# Replacements in a nanobody against a Rhodomicrobium hydrolase

Target, a hydrolase from Rhodomicrobium: MPSNEASEPLAIPAALSAVRYVARSIPGCAGSIALHGANCQRFAYAVIRHYGCEIADFRSSELWADEVFTQHVNEIEPLDLLFFNRESETYGAHVGVYMGAGLVAHLAKHVGTPTLWTLADFAARPEYANLIGAKRPIRRAAQPSKTVGSV

Starting nanobody, numbered sequentially along its chain: EVQLQASGGGFVQPGGSLRLSCAASGATFSSNIMGWFRQAPGKEREFVSAIILNRNSFHYYADSVKGRFTISRDNSKNTVYLQMNSLRAEDTATYYCAWLTGGSGIGRVAYWGQGTQVTVSS

Computed backbone of the complex, before any changes:
């Protein structure tokens, strides 16, 4: 019987697993993040792009306001972008990617490399204690490499 | 120390509905996440759903129950509900309420409730 174990979390892409945290490597900077590192947002966008999502190089407050590439949601699903902060401020929020099964992929300064944390792990740290929002990518890259199947 | 009281299990035919409740009581609640897990005979305990009990009340589901189960909370109490609709034979399991906690590294269930049996059968 084919397994219907779609509850397995998505993996951090192997190509992104060694990216270093570099604060000034923000969305829109030139060069590969594999070579130059990334901040939390640039890493998060690389993850969802790997999985076929289209996103502009937003900073956190621009992402919050965006309604073209993303939408606000309360039911969290894989590839949603999650915002964490101490309070409710969207400026400077830490951004991670929900990967399923309660796990969030993220790149944080104090960790230094990509990791998966549970949502409870964020809640236990004052700087991340408030999950202030979830933004769902609503655009996919044209012509994904998967089969053009007729059903 | 947190105590979790789960209730609402029972027997139901395929396509039927049940609502589970979990009331939390105890000293200090340091985590804001409660969830449901289930264990069928001979299988490992698996995640079903969780709700983050902050002001915005974010929630998430295992793929196998999405669209059929709804997690919710009582705003005035530390009570969480799992509305289970369109039940199938494969939903038969002991359902456990859980209080999740974080820490450095891997998160974990801090407290388990006693299970409540759900049986879906003709």
């Amino acid at each position: 019987m084919p397994s219907n174990e779609a509850s397995e979390p998505l993996a951090i892409p192997a190509a992104l697993s060694a990216v270093r945290y570099v604060a000034r490597s923000i969305p829109g900077c030139a060069g590969s993040i594999a070579l130059h590192g990334a901040n939390c947002q640039r890493f998060a966008y690389a993850v969802i792009r790997h999985y076929g999502c289209e996103i502009a190089d937003f900073r956190s407050s621009e992402l919050w306001a965006d309604e073209v590439f993303t939408q606000h949601v309360n039911e969290i699903e894989p590839l949603d972008l999650l915002f964490f902060n101490r309070e409710s401020e969207t400026y400077g929020a830490h951004v991670g990617v929900y990967m399923g099964a309660g796990l969030v992929a993220h790149l944080a300064k104090h960790v230094g490399t990509p990791t998966l944390w549970t949502l409870a792990d964020f809640a236990a740290r004052p700087e991340y204690a408030n999950l202030i929002g979830a933004k769902r990518p609503i655009r996919r890259a044209a012509q994904p490499s998967k089969t053009v199947g007729s059903v | 120390e947190v105590q979790l009281q789960a209730s609402g299990g029972g027997f139901v035919q395929p396509g039927g509905s049940l609502r589970l409740s979990c009331a939390a009581s105890g000293a200090t609640f340091s985590s804001n996440i409660m969830g449901w897990f289930r264990q069928a005979p001979g299988k490992e305990r698996e995640f079903v759903s969780a709700i983050i009990l902050n002001r915005n009340s974010f929630h998430y589901y295992a793929d196998s129950v999405k669209g059929r189960f709804t997690i919710s909370r009582d705003n005035s109490k530390n009570t969480v509900y799992l509305q289970m609709n369109s039940l199938r034979a494969e939903d038969t399991a002991t359902y456990y309420c859980a209080w999740l906690t974080g820490g450095s590294g891997i998160g974990r269930v801090a407290y388990w409730g006693q299970g409540t049996q759900v049986t879906v059968s003709s």

All structures and binding effects here are computed, so they are presumably reasonable guesses rather than measurements.

## L100→F + G102→R + G107→D

In the binder's CDR3, L100 grazes target A120, G102 grazes target A120, D121 and A124, and G107 grazes target T118 and D121. Are these replacements predicted to be good or bad for binding?

Result: Bad. R102 packs against target A120 and A124, but F100 and D107 make no steady contact, and the pose shifts, costing contacts with target N74 and Y98. The starting nanobody remains the working design.

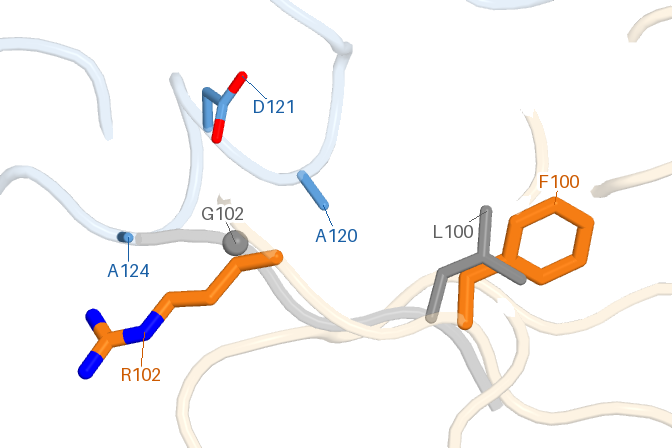
G102→R + L100→F near target A120, D121 and A124, with old side chains gray, new ones orange and target residues blue. Dashes in these pictures mark polar contacts in a single prediction; only those that persist from model to model count as bonds in the text.

## I33→A + F58→L + G107→S

Binder I33 (CDR1) rests on target L119 and A120, F58 (CDR2) on target N74, I76 and L131 through A134, while G107 makes only glancing contact. Should we expect a gain, a loss or no real change in binding?

Result: A large loss, with no reliable pose. Shrinking two hydrophobic side chains probably leaves their patches underfilled.

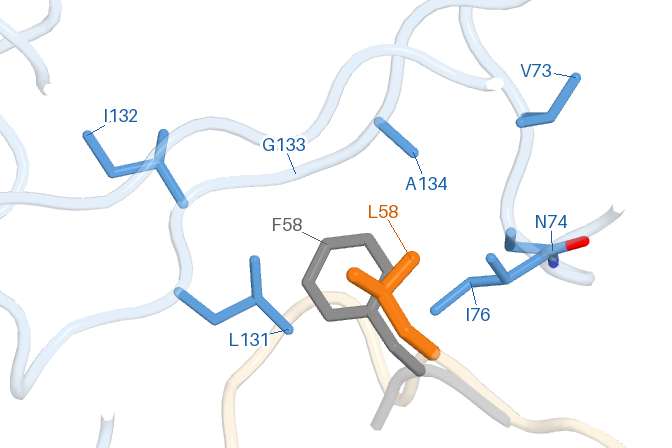
F58→L among target N74, I76 and L131 through A134.

## I52→M + N56→P + G105→R

In CDR2, I52 meets target L119 and the N56 backbone hydrogen-bonds to target N74; in CDR3, G105 brushes target D121. Should we expect this variant to boost binding?

Result: No, expect a steep decline. The binder cannot be placed with confidence. Proline may distort CDR2, though its effect is not isolated.

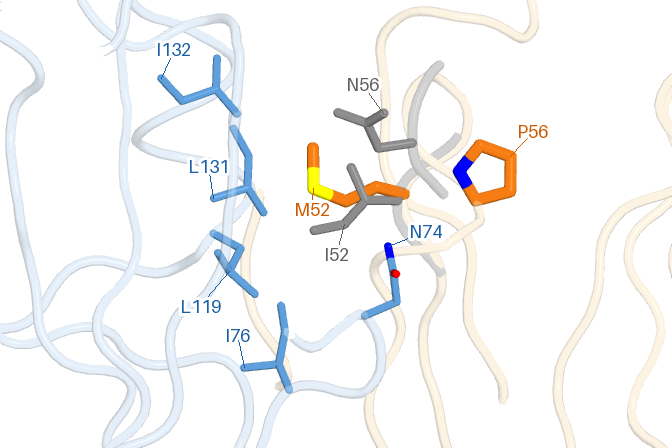
I52→M + N56→P laid onto the working design's pose, near target N74 and L119.

## I33→P + G103→I + G107→R

Binder I33 covers target L119 and A120, and the G103 backbone hydrogen-bonds to target D121, which G107 skims. What verdict describes the predicted binding consequence?

Result: Decline. It is large, and no dependable pose emerges. Proline at 33 or a branched residue at 103 could disturb the backbone.

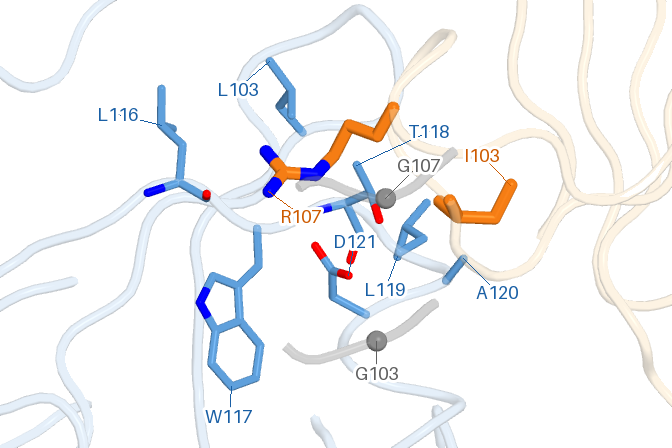
G103→I + G107→R overlaid on the working design's pose, beside target T118 through D121.

## N54→F + G103→I + I106→L

Binder N54 (CDR2) hydrogen-bonds to the backbone of target L131, while G103 bonds to target D121 and I106 grazes it. How does the computed favourability of binding change?

Result: It goes down sharply, leaving the pose uncertain. Phenylalanine cannot supply asparagine's side-chain hydrogen bond, and losing G103 may also matter.

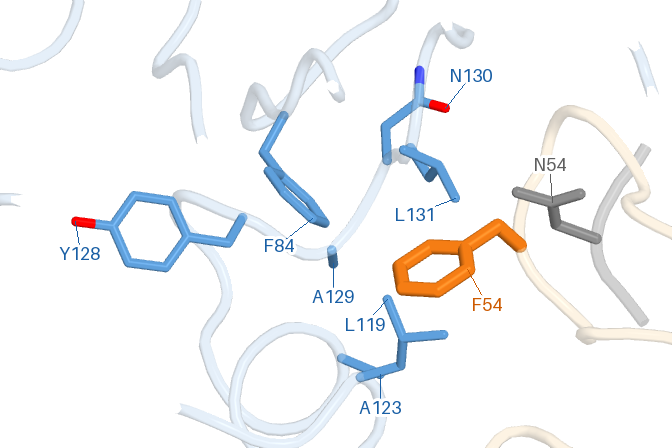
N54→F near target A129, N130 and L131.

## I52→L + F58→K + G102→A

Binder I52 touches target L119, F58 lies against target I76 and L131, and G102 skims the area around target A120. Is the predicted effect on binding good or bad?

Result: Very bad, with no trustworthy pose. Charged lysine probably suits the largely nonpolar site of F58 poorly.

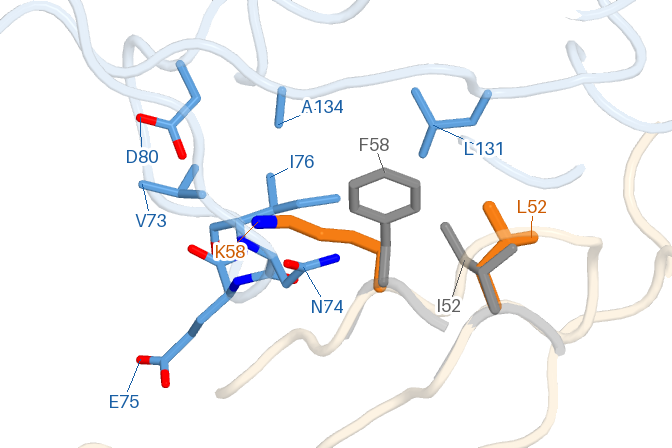
I52→L + F58→K laid onto the working design's pose, near target N74, I76 and L131.

## I52→F + I106→L

Binder I52 leans on target L119, and I106 just reaches target D121. Say we make both replacements: is a gain, a loss or no real change in binding predicted?

Result: No real change. F52 contacts target L131 as well as L119, L106 stays peripheral, and binder H59 gains a hydrogen bond to the backbone of target N74. Both sites seem to tolerate these hydrophobic swaps, but neither is kept.

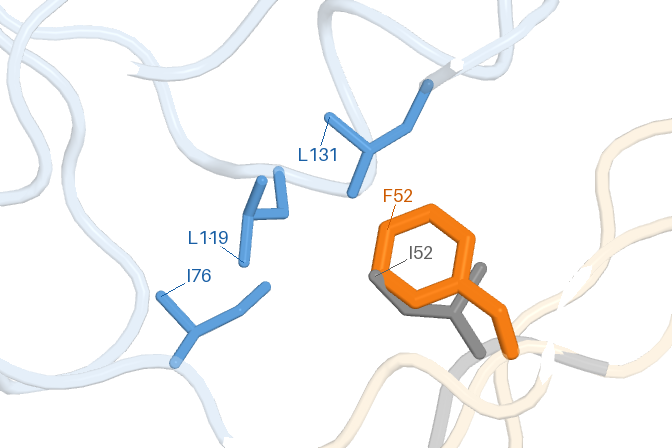
I52→F beside target I76, L119 and L131.

## I33→A + G105→A + I106→L

Binder I33 sits against target L119 and A120, while G105 and I106 brush target D121. Is a boost in binding likely?

Result: No, expect a large decline, without a settled pose. Since I106→L is tolerated alongside F52, suspicion falls on lost packing at 33 or lost flexibility at 105.

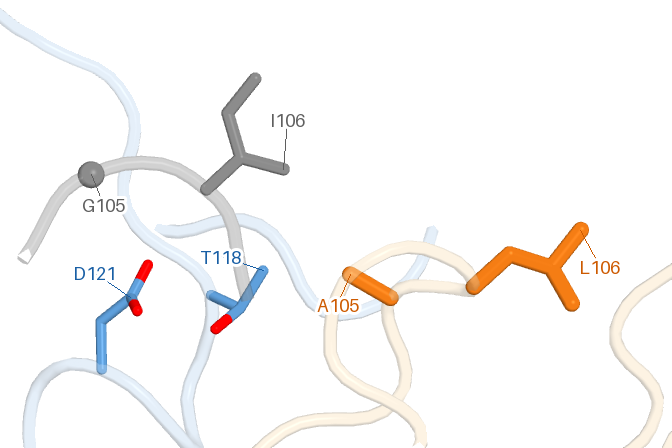
G105→A + I106→L overlaid on the working design's pose, near target T118 and D121.

## N56→D + F58→L + L100→W

The binder's N56 backbone bonds to target N74, F58 fills the patch around target I76, and L100 grazes target A120. What is the modelled consequence for binding?

Result: Decline. The drop is large and the pose unresolved. A second poor variant containing F58→L suggests that leucine cannot stand in for the aromatic ring.

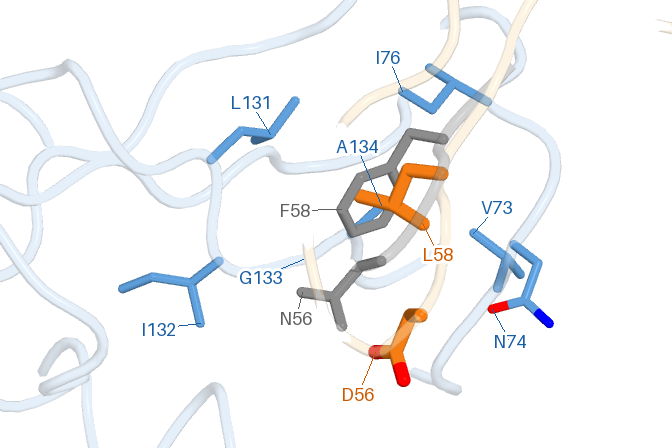
N56→D + F58→L near target N74, I76 and L131.

## S31→T + S57→D

Neither S31 in CDR1 nor S57 in CDR2 touches the target steadily. How do these replacements affect the predicted favourability of binding?

Result: It goes up, and this variant becomes the working design. T31 packs against target A120 and D57 grazes target N74, although binder I52 loses its packing with target L119. Threonine's extra methyl may suit the small nonpolar alanine, but either replacement could be responsible.

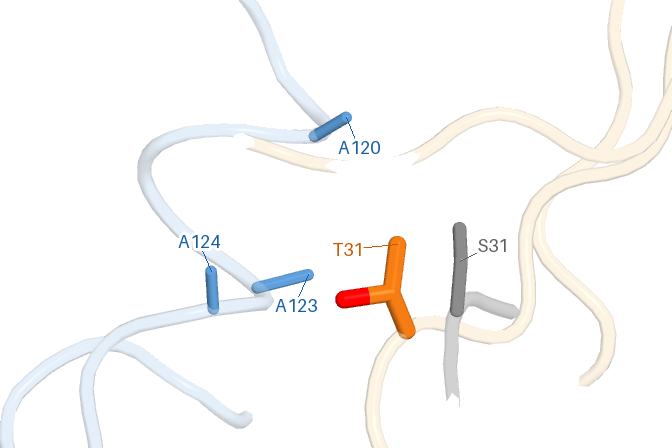
S31→T beside target A120, A123 and A124.

## S30→Y + F58→L + H59→R

Binder S30 has no steady contact, F58 occupies its nonpolar patch, and H59 pairs backbone to backbone with target N74 and I76. Is this variant expected to be good or bad for binding?

Result: Very bad, and no convincing pose is found. Losing the F58 ring is again a plausible cause.

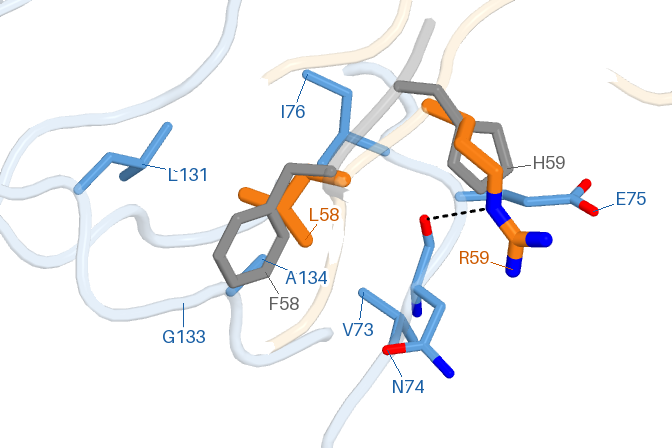
F58→L + H59→R near target N74, E75, I76 and L131.

## S30→E + I52→Y + T101→N

Binder S30 lacks a steady partner, I52 now only brushes target L131, and T101 (CDR3) brushes target A120. Is the prediction a gain, a loss or no real change in binding?

Result: A large loss. Yet Y52 packs against target L119 and L131, N101 forms a backbone hydrogen bond with target A120, and E30 stays unengaged. These contacts do not explain the drop.

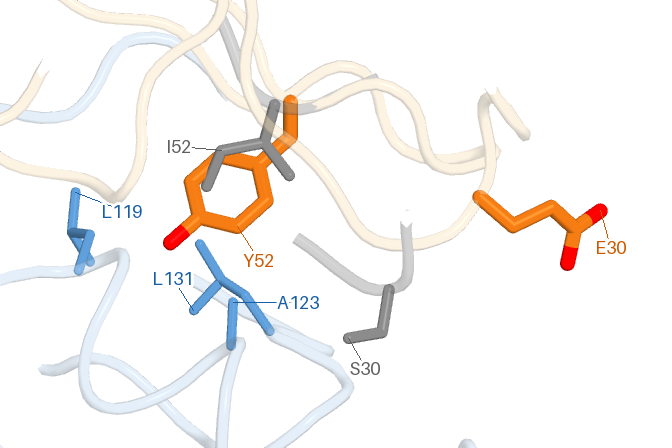
S30→E + I52→Y with target L119, A123 and L131.

## N54→H + G103→I + G105→Q

Binder N54 now skims target N130 and L131, G103 bonds to target D121, and G105 grazes target T118 and D121. Should we expect stronger binding?

Result: No, expect a sharp decline, with the binder's placement unclear. Every variant carrying G103→I fares this way, suggesting that the loop needs glycine there, though the replacement never appears alone.

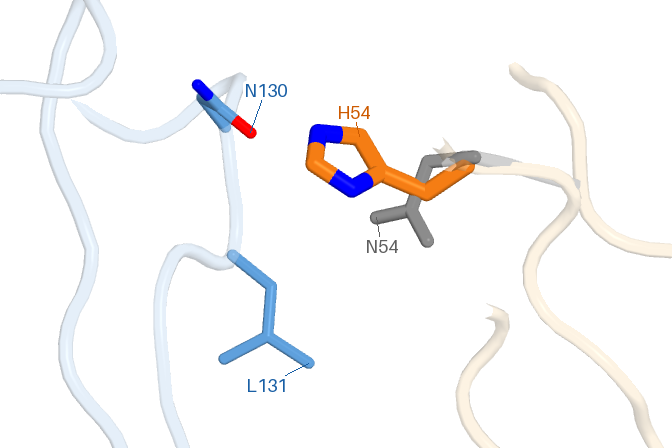
N54→H laid onto the working design's pose, beside target N130 and L131.

## H59→R + G103→K + I106→L

Besides pairing backbones, binder H59 rests on target N74 and E75. G103 bonds to target D121, and I106 grazes target L103 and T118. Which word sums up the predicted change in binding?

Result: Decline. R59 keeps the backbone pairing and forms a salt bridge with target E75, and L106 still grazes target T118, but K103 has no steady contact. Losing the bond to target D121 may outweigh the new charge pair.

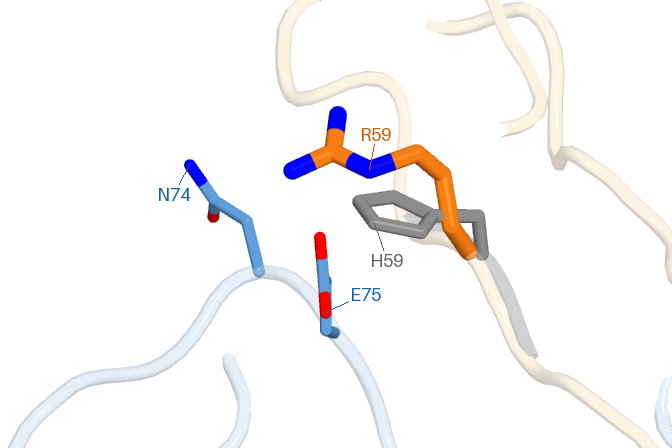
H59→R beside target N74 and E75.

## N54→S + S104→G + G107→L

Binder N54 lightly touches target N130 and L131, S104 has no steady contact, and G107 skims target T118. What happens to the computed favourability of binding?

Result: It goes up, and all three replacements join the working design. S54 hydrogen-bonds to target N130 and the L131 backbone, the G104 backbone bonds to target D121, and L107 remains marginal. Binder I52 now packs against target L119 and L131, and binder R55 bonds to target S88. Smaller residues at 54 and 104 may let both loops settle closer.

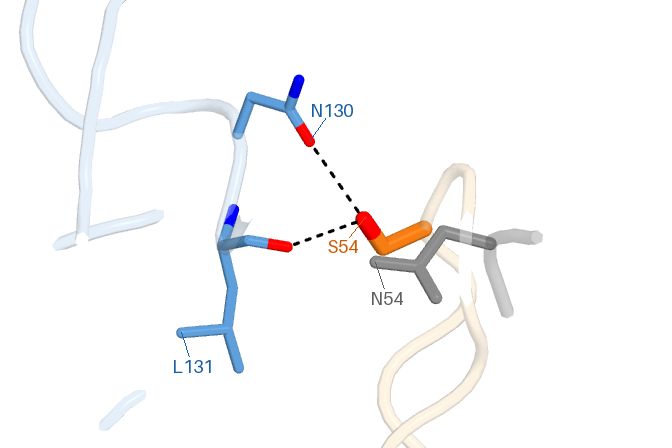
N54→S beside target N130 and L131.

## R55→H + G102→L + G105→R

Binder R55 hydrogen-bonds to target S88, G102 brushes target A120 and D121, and the G105 backbone now bonds to target D121. Are these replacements good or bad for predicted binding?

Result: Very bad, with no reliable pose. Bulky residues may crowd the glycine-rich loop, and histidine may be too short to reach target S88.

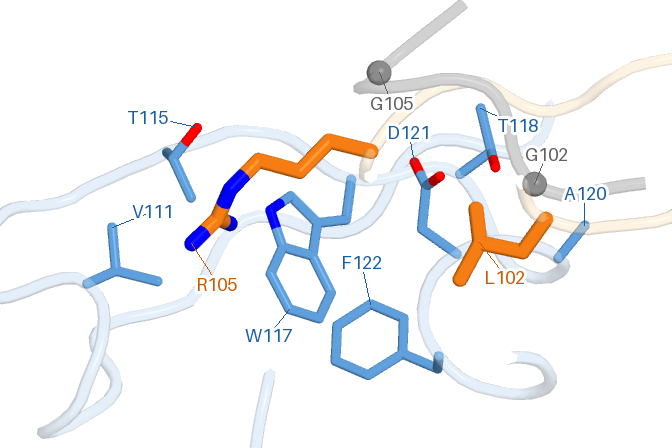
G102→L + G105→R overlaid on the working design's pose, near target T118, A120 and D121.

## I33→V + M34→I + R108→K

Binder I33 contacts target L119 and A120, whereas M34 (CDR1) and R108 (CDR3) make no lasting contact. Do we expect a gain, a loss or no real change in binding?

Result: A gain, so this variant becomes the working design. V33 keeps the same partners, while I34 and K108 have none, so the contacts leave the improvement unexplained.

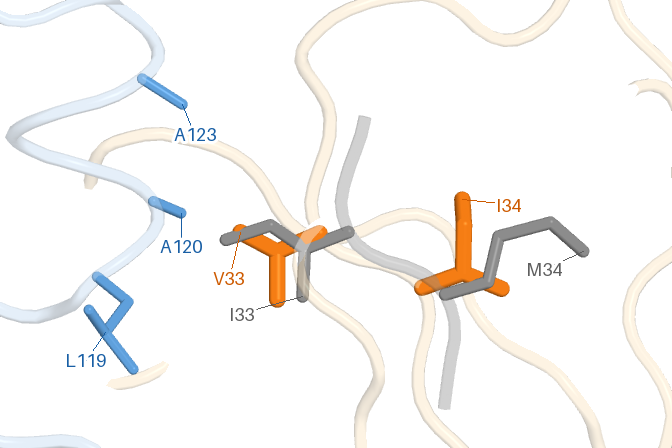
I33→V + M34→I with target L119, A120 and A123.

## D57→N + G102→R

The binder's D57 backbone now hydrogen-bonds to target N74, and G102 grazes target A120 and D121. Should this pair be expected to boost binding?

Result: No, expect a large decline, with no dependable pose. Arginine may restrict the glycine-rich loop, or the charge at 57 may matter. Neither replacement is kept.

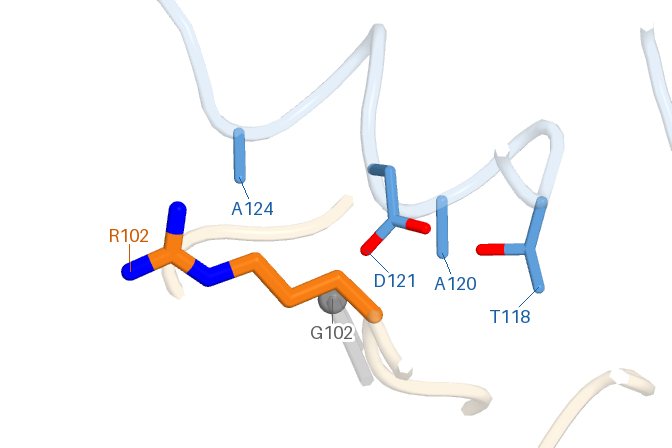
G102→R near target T118, A120, D121 and A124.

## The final design and what the predictions favor

The best design carries S31→T + I33→V + M34→I + N54→S + S57→D + S104→G + G107→L + R108→K. It is predicted to bind far better than the starting nanobody, through a confidently modelled interface.

Final sequence: EVQLQASGGGFVQPGGSLRLSCAASGATFSTNVIGWFRQAPGKEREFVSAIILSRNDFHYYADSVKGRFTISRDNSKNTVYLQMNSLRAEDTATYYCAWLTGGGGILKVAYWGQGTQVTVSS

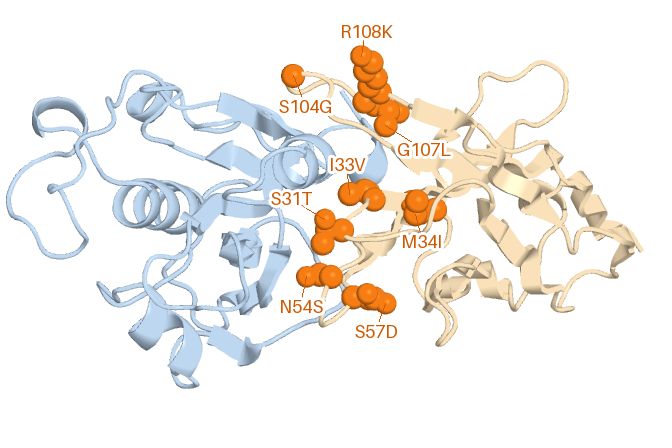
The whole final complex, with the target pale blue, the binder pale orange and side chains that differ from the start as orange spheres.

The predictions favor a hydrophobic centre: aromatic F58 against target I76 and L131 through A134, framework Y60 against target I76, Y98 and L119, and branched V33 and I52 against target L119. Around it they favor hydrogen bonds, from small polar S54 to target L131, from long R55 to target S88, and from the D57 and H59 backbones to the target's N74 loop. In CDR3 they favor glycines at 103 to 105, whose backbones all bond to target D121.

They disfavor variants with leucine or lysine at binder position 58, alanine or proline at 33, or anything tried in place of glycine at 102, 103 or 105. Because every variant combines replacements, these single-position preferences remain inferences.